# Designing a nanobody against an Mrr-like domain protein

The target is a bacterial protein annotated as containing a restriction system protein Mrr-like N-terminal domain; the sequence shown may be one domain of it. The site consists mostly of helices, with short stretches of loop.

Target sequence: MTDSPDWTWQDGWILMSLFLAHGESGAALHEIIAMADATNHAIPTPKELNSAFTKFTQRDLVEVIDERYVLAAEHLPGIKKAHDGRGGLFKSSDKGCKWLSKANLTLSNDRVIELSDTEVTAAYWQYRKESEQRKPR

Starting nanobody: QVQLQESGGGLVQAGGSLRLSCAASGYIDSRALKGWYRQAPGKEREFVAAITYLGLASYADSVKGRFTISRDNAKNTVYLQMNSLKPEDTAVYYCAAKPRGYSDEAYWGQGTQVTVSS

Structure prediction before any mutation:
């Protein structure tokens, strides 16, 4: 029995922001927020982040290790293929949402991600600080 | 009215180069995702290239290695350098920008004609 939550455009946006930020050891929250801002000129709210990350974590799509969000290795090729599909970055969030809807991810635990307003604000400020430090003076 | 204005199109011989520019104005934020689509006669509009304000770029497979997208955030302008042009690149090229939102809808410019003769 598949457990298919109502995947939203915001879930696709957050998934693909994580994918775009993802290095060898996943991505920190502020790196995910930077990519979300870069593709949609918007900051995901704590509610949007918590909803997406809870659904991802409960289905073993994402694991949080040392405050980094790590995409499961068995899913990276499929997500990359979705990313490489038609529309490039303009269709990133739709492609992410479509991938989620087709992946038939299985609910496997009841873990909840509960980022506070303070944590998200701190991550946003960290992203902005690093962005300013990279600019030529 | 017009929030995205393309320029730089024209007629060029195969193997040649063109540089397209797109000036964004009005409420199109300088940090918005910007890029290019194109449409040849009788075909659907297709993605060409996009670039984030942080410099991350994506390209259609058909143009990789030949086209380069860039942006000047201070001027709210995006560019498409098109090298090694082929007759198949003949199309109207549209500048596009993605507004903040909860969909992947984009704004479009009026387009500029690029014609590549053999």
């Amino acid at each position: 029995m598949t457990d298919s939550p109502d995947w939203t455009w915001q879930d696709g946006w957050i998934l693909m922001s994580l994918f775009l930020a993802h290095g060898e050891s996943g991505a920190a929250l502020h790196e995910i927020i930077a990519m979300a801002d870069a593709t949609n000129h918007a900051i995901p709210t704590p509610k949007e982040l918590n909803s997406a990350f809870t659904k991802f974590t409960q289905r073993d799509l994402v694991e949080v290790i040392d405050e980094r969000y790590v995409l499961a290795a068995e899913h990276l090729p499929g997500i990359k293929k979705a990313h490489d599909g038609r529309g490039g970055l303009f269709k990133s969030s739709d492609k992410g949402c479509k991938w989620l809807s087709k992946a038939n991810l299985t609910l496997s635990n009841d873990r909840v991600i509960e980022l506070s307003d303070t944590e998200v604000t701190a991550a946003y400020w960290q992203y902005r600080k690093e962005s300013e430090q990279r600019k030529p003076r | 009215q017009v929030q995205l204005q393309e320029s730089g199109g024209g007629l060029v011989q195969a193997g040649g180069s063109l540089r397209l520019s797109c000036a964004a104005s009005g409420y199109i934020d300088s940090r918005a995702l910007k890029g290019w689509y194109r449409q040849a006669p009788g075909k659907e509009r297709e993605f060409v290239a996009a670039i984030t304000y942080l410099g991350l770029a994506s390209y259609a497979d058909s143009v990789k290695g030949r086209f380069t997208i860039s942006r000047d955030n201070a001027k709210n302008t995006v560019y498409l350098q098109m090298n090694s042009l082929k007759p198949e690149d003949t199309a109207v090229y549209y500048c596009a920008a993605k507004p903040r939102g909860y969909s992947d809808e984009a704004y479009w410019g009026q387009g500029t004609q690029v014609t590549v003769s053999s």

Numbering runs sequentially along each chain, without an antibody scheme. All structures and outcomes come from computation, not from laboratory measurement. Each trial alters the working design, the best so far, and is compared with it.

## Trial 1: D104T

Binder D104, in CDR3, hydrogen-bonds to target W9 and the backbone of S93 and D94, yet lies near D94's like charge. What does threonine do here?

The result is a predicted loss. T104 only grazes the target, suggesting that the hydrogen bonds are worth more than relief from repulsion.

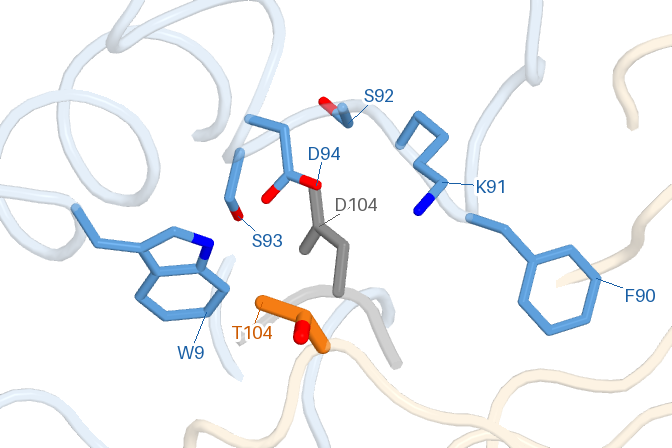
D104T near target W9, S93 and D94, with the old side chain gray, the new one orange and the target blue. In every panel, a dashed line is a polar contact in that particular model; only those that persist from model to model count as bonds in the text.

## Trial 2: R100Y/Y102V

In CDR3, R100 hydrogen-bonds to target H41's backbone, while Y102 lies against target W9 and Q10 and bonds to E48. How do tyrosine and valine compare?

They come out behind in the prediction. Y100 still touches target H41 and A42 without the bond, and V102 hardly reaches W9 or Q10. Losing the ring at 102 may be the greater cost.

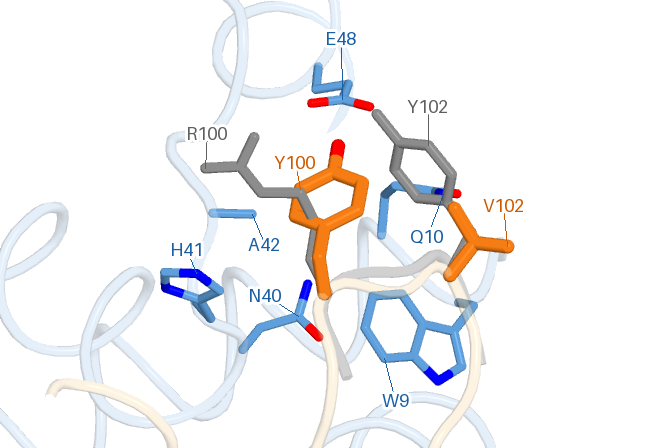
R100Y/Y102V with target W9, Q10, H41 and E48.

## Trial 3: G35N

G35 in CDR1 just brushes target F90. What if it becomes asparagine?

The predicted loss is large. The model finds no reliable placement for the nanobody; possibly a side chain here crowds target F90.

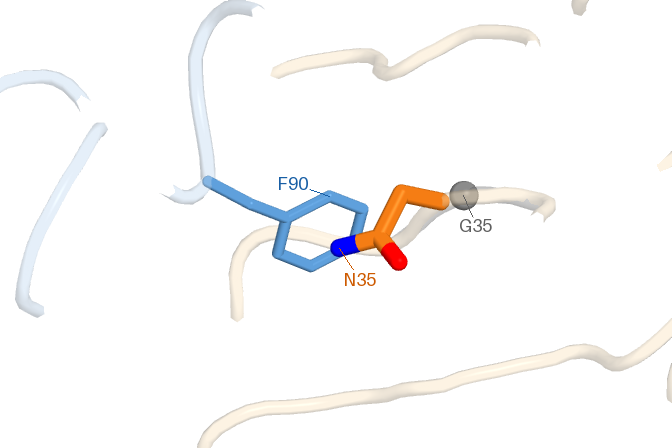
G35N beside target F90, with the variant laid onto the earlier design's pose.

## Trial 4: S58D/R100P

S58 in CDR2 hydrogen-bonds to the target backbone at L89, as binder R100 does at H41. How do aspartate and proline fare?

The pair brings a predicted gain and enters the working design. D58 preserves its bond, whereas P100 only skims the target. Proline may stiffen CDR3, but the contacts do not explain the gain, and neither change is isolated.

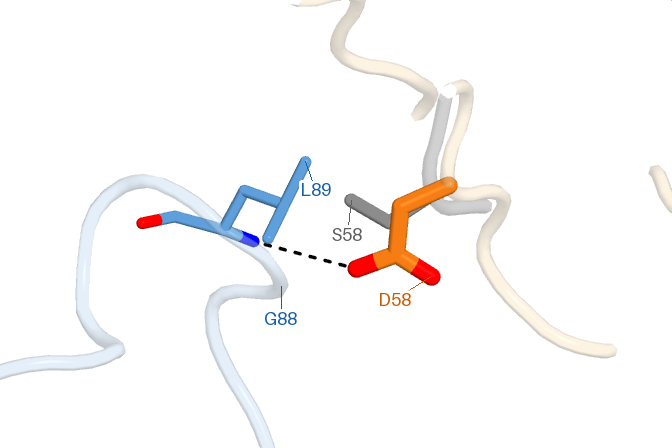
S58D beside target G88 and L89.

## Trial 5: L33P/P100K/Y102K

L33 in CDR1 meets target T39, L89 and F90; binder P100 touches little, and Y102 engages target W9, Q10 and E48. What follows from proline at 33 and lysines at the other two?

By the model, this variant is far less likely to bind. P33 loses target L89, K100 reaches H41, and K102 retains only W9. Binder D104 also loses its bond to W9, so the damage probably has several sources.

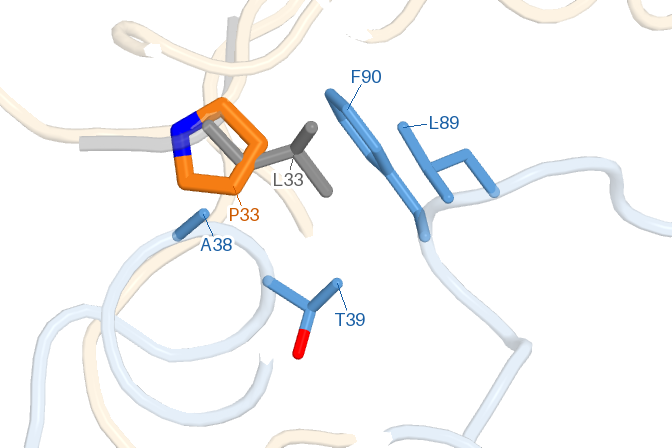
L33P among target T39, L89 and F90.

## Trial 6: D29N/R31V

In CDR1, D29 hydrogen-bonds to target H41, and R31 forms a salt bridge with target D37 while lying near the like-charged R128. What happens when both binder residues turn neutral?

The variant is inferior by the score. Both still touch target H41, but the hydrogen bond and salt bridge disappear, which likely accounts for the result.

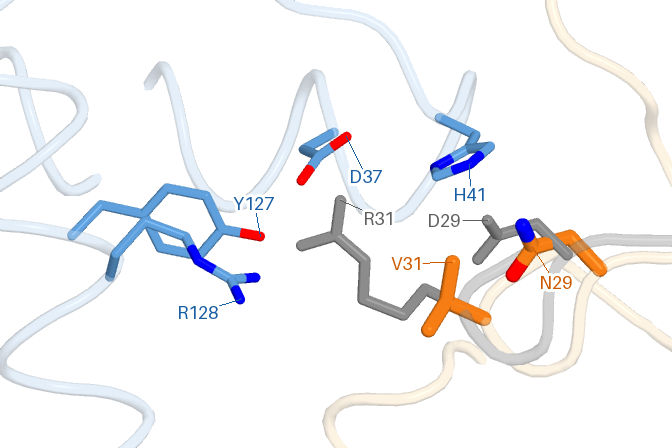
D29N/R31V with target D37, H41 and R128.

## Trial 7: G101P

The backbone of G101 in CDR3 hydrogen-bonds to target N40. How does proline serve here?

It comes out behind in the prediction. P101 rests against target A42, but the N40 bond is gone, plausibly because proline lacks an amide hydrogen and restricts the loop's shape.

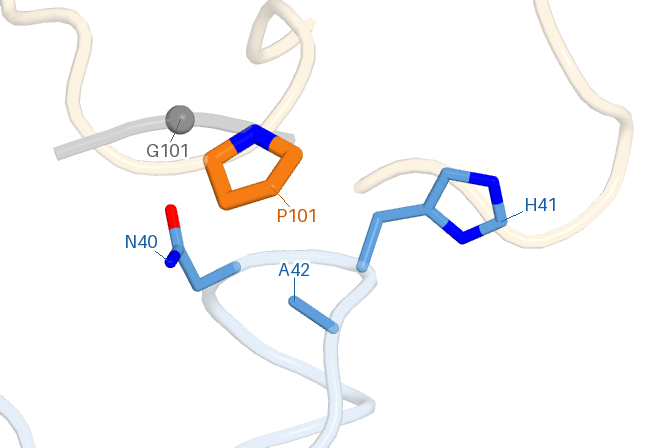
G101P beside target N40, H41 and A42.

## Trial 8: T52L/D104E

T52 in CDR2 touches target A38, and binder D104 bonds to target W9 and the D94 backbone. What if both side chains grow longer?

A large predicted loss follows, with no dependable model of the complex. Either position may be short of room, though there are no contacts to confirm it.

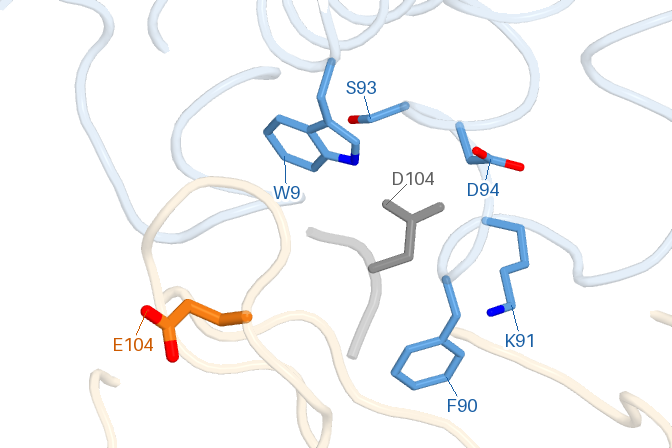
D104E near target W9, K91 and D94, with the variant superimposed on the earlier design's pose.

## Trial 9: L54I/D104N

L54 in CDR2 lightly brushes target A34, M35 and A38, while binder D104 contacts target W9, K91 and D94. How do the similarly sized isoleucine and asparagine compare?

They are far inferior by the score. I54 settles against target M35 and A38, but N104 keeps only a hydrogen bond to D94. Losing W9 and K91 is the likelier cause, although the changes come together.

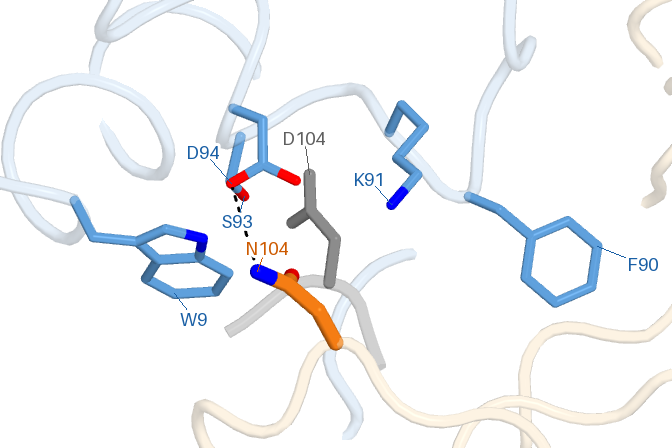
D104N with target W9, K91 and D94.

## Trial 10: L54G/L56F/P100K

Binder L54, L56 and P100 make only glancing contacts, near target A38, L89 and H41 respectively. What do glycine, phenylalanine and lysine offer?

The model rates this variant less likely to bind. F56 meets target L20 and L89, and K100 meets H41, but G54 has no steady partner. Binder D29 and D58 lose their hydrogen bonds and F47 leaves target F90, which may outweigh the added packing.

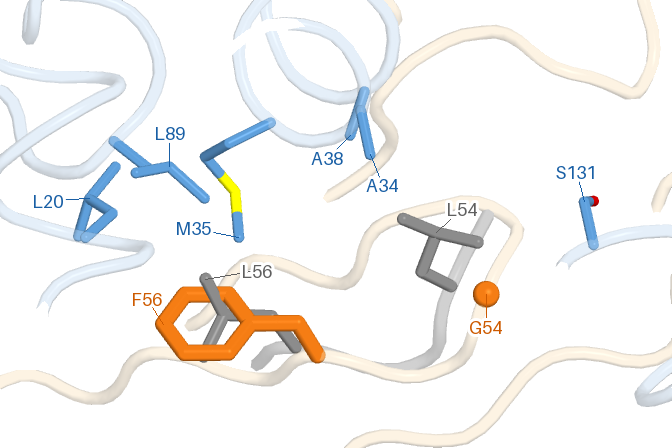
L54G/L56F near target L20, M35, A38 and L89.

## Trial 11: A106L

A106 in CDR3 sits against target F90. What does the bulkier leucine do?

It comes out ahead in the prediction and joins the working design. L106 touches the same ring, and its larger nonpolar side chain probably covers it more fully.

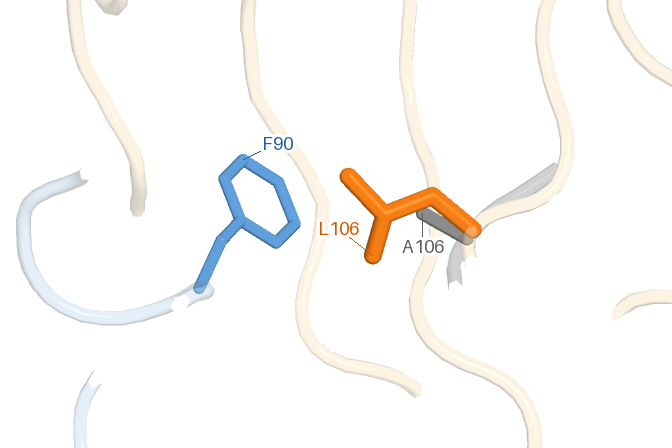
A106L beside target F90.

## Trial 12: K34P/D58N/Y102N

Binder K34 grazes target F90, D58 bonds to the target's L89 backbone, and Y102 engages target W9, Q10 and E48. How do a proline and two asparagines fare?

The predicted loss is large. N58 keeps the bond and P34 still grazes F90, but N102 all but loses its partners. The missing ring may be responsible, and proline could also disturb the nanobody's backbone.

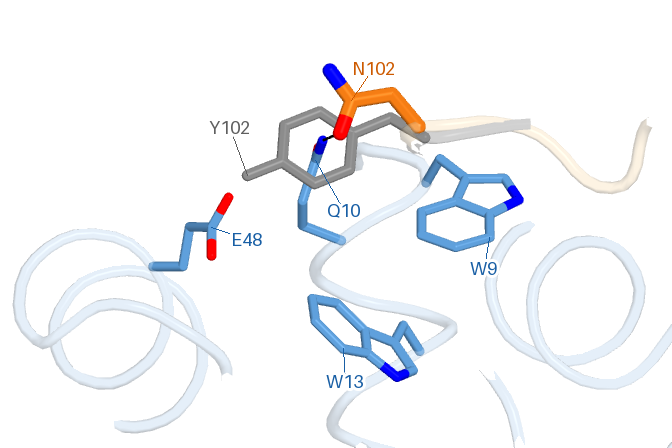
Y102N with target W9, Q10 and E48.

## Trial 13: A50E

A50 in CDR2 lies against target F90. What happens with glutamate in its place?

The variant falls far behind in the prediction. E50 hydrogen-bonds to the target backbone at L89 and F90, while binder D58 loses its hold on L89. Burying a charge in this nonpolar patch probably costs more than the new bonds return.

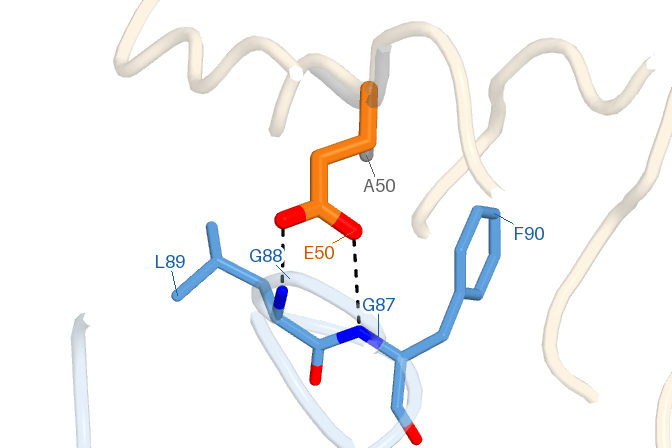
A50E beside target G88, L89 and F90.

## Trial 14: K34E/D104W/L106E

Binder K34 skims target F90, L106 presses against that ring, and D104 bonds to target W9. What comes of two glutamates and a tryptophan?

By the model, binding is far less likely, and no trustworthy arrangement emerges. Charge near target F90 and bulk at binder position 104 are both plausible causes.

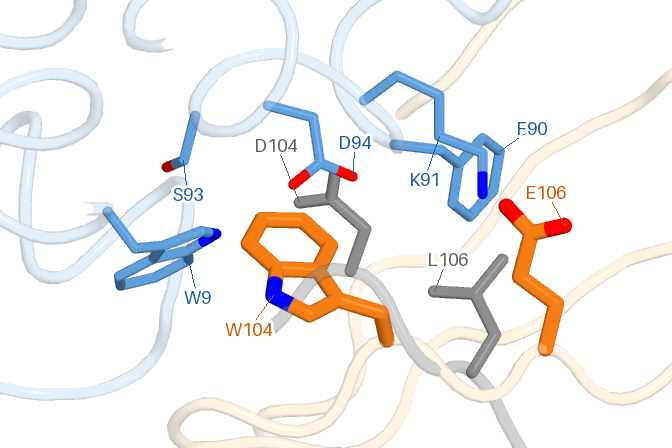
D104W/L106E near target W9, F90 and D94.

## Trial 15: Y53F/D58S/P99K

Y53 in CDR2 now scarcely reaches target R128 and S131, binder D58 bonds to target L89's backbone, and P99 in CDR3 grazes target N40. What if they become phenylalanine, the original serine and lysine?

This combination is superior by the score and becomes the working design. F53 lies against target D37 and A38, S58 keeps the bond, and K99 touches little. Binder L54 also settles onto target A34 and A38. Closer CDR2 packing may explain the gain, but no change is tested alone.

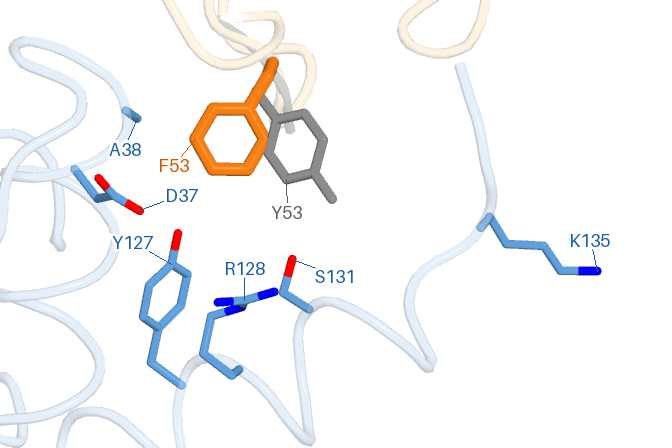
Y53F with target D37, A38, R128 and S131.

## Trial 16: D29T/T52L/A96F

Binder D29, T52 and A96 touch target H41, A38 and F90 respectively. How do threonine, leucine and phenylalanine compare?

They give a large predicted loss. T29 bonds to target H41, L52 extends to T39 and L89, and F96 meets F90. However, binder F47 and A50 lose that ring, suggesting that the added bulk disrupts the fit around it.

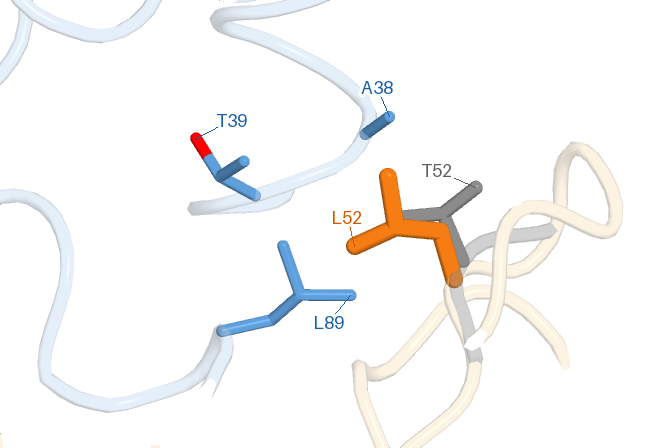
T52L among target A38, T39 and L89.

## Trial 17: K98R

K98 in CDR3 hydrogen-bonds to target N40 and touches H41. What does arginine do with the same charge?

It is inferior by the score. R98 keeps the bond and trades target H41 for W9, while binder A32 and F53 lose target H41 and D37 respectively. The larger head group may nudge the neighboring loops out of place.

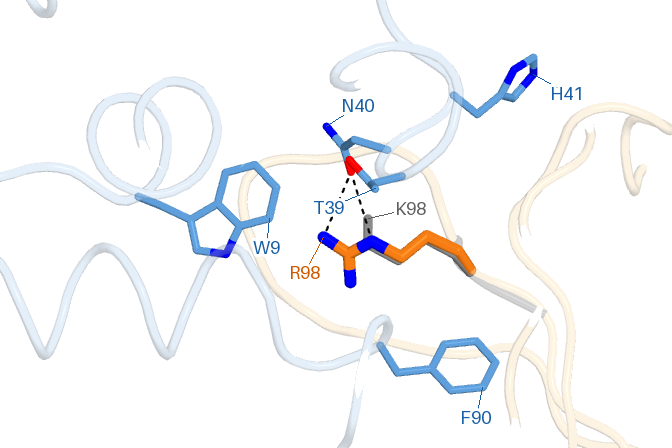
K98R near target W9, N40 and H41.

## Trial 18: L33V/P100G/Y102F

Binder L33 touches target L89 and F90, P100 skims target H41, and Y102 lies on target W9 and Q10 while bonding to E48. What if each side chain is trimmed?

The prediction is about level, so the working design stays. V33 touches target T39 and F90, G100 touches little, and F102 retains W9 and Q10 without the E48 bond. The ring seems to matter more than its hydroxyl, though new hydrogen bonds from binder K98 and D104 may compensate.

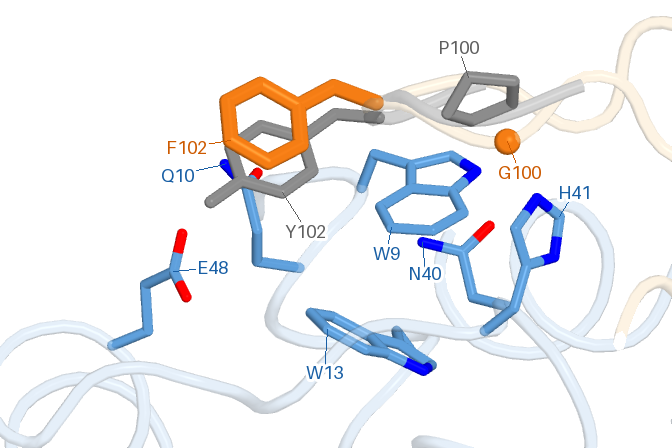
P100G/Y102F with target W9, Q10, H41 and E48.

## The resulting design: Y53F/P99K/R100P/A106L

The best design overall comes from trial 15 and is far ahead of the start in the prediction, with a confidently modelled interface. It builds on trials 4 and 11, with position 58 returned to serine.

Final nanobody: QVQLQESGGGLVQAGGSLRLSCAASGYIDSRALKGWYRQAPGKEREFVAAITFLGLASYADSVKGRFTISRDNAKNTVYLQMNSLKPEDTAVYYCAAKKPGYSDELYWGQGTQVTVSS

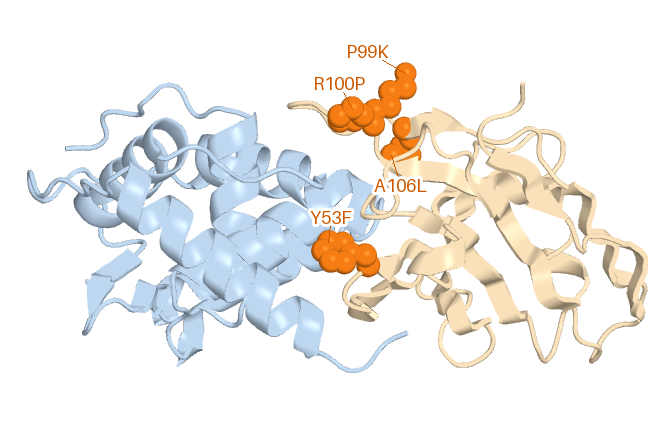
The whole final complex, with the target pale blue, the binder pale orange and side chains that differ from the start as orange spheres.

## What this target wants from a binder

The predictions favor a snug, largely nonpolar pocket for target F90, lined by binder L33, Y37, F47, A50, A96 and L106. Leucine is preferred to alanine at 106, but extra bulk is not welcome everywhere: variants containing L52 or F96 fall far behind. Asparagine at 35 and glutamate at 50 each bring a large predicted loss alone.

Around that pocket, the model favors keeping specific polar contacts. Binder D104 bonds to target W9 and the D94 backbone, and every variant replacing it falls behind. Binder K98 and G101 hold target N40 and are preferred to arginine and proline respectively. Binder R31's salt bridge to target D37 appears worth keeping, though it is only tested alongside another change. At binder position 58, serine, aspartate and asparagine can all bond to target L89's backbone.

The combined changes point, less firmly, to an aromatic ring at binder position 102 against target W9 and Q10, and to nonpolar CDR2 side chains against target A38. Binder position 100 seems to need little direct contact. Overall, the predictions favor covering target F90 without crowding it or burying charge beside it, and they disfavor new contacts that displace established ones at these key positions.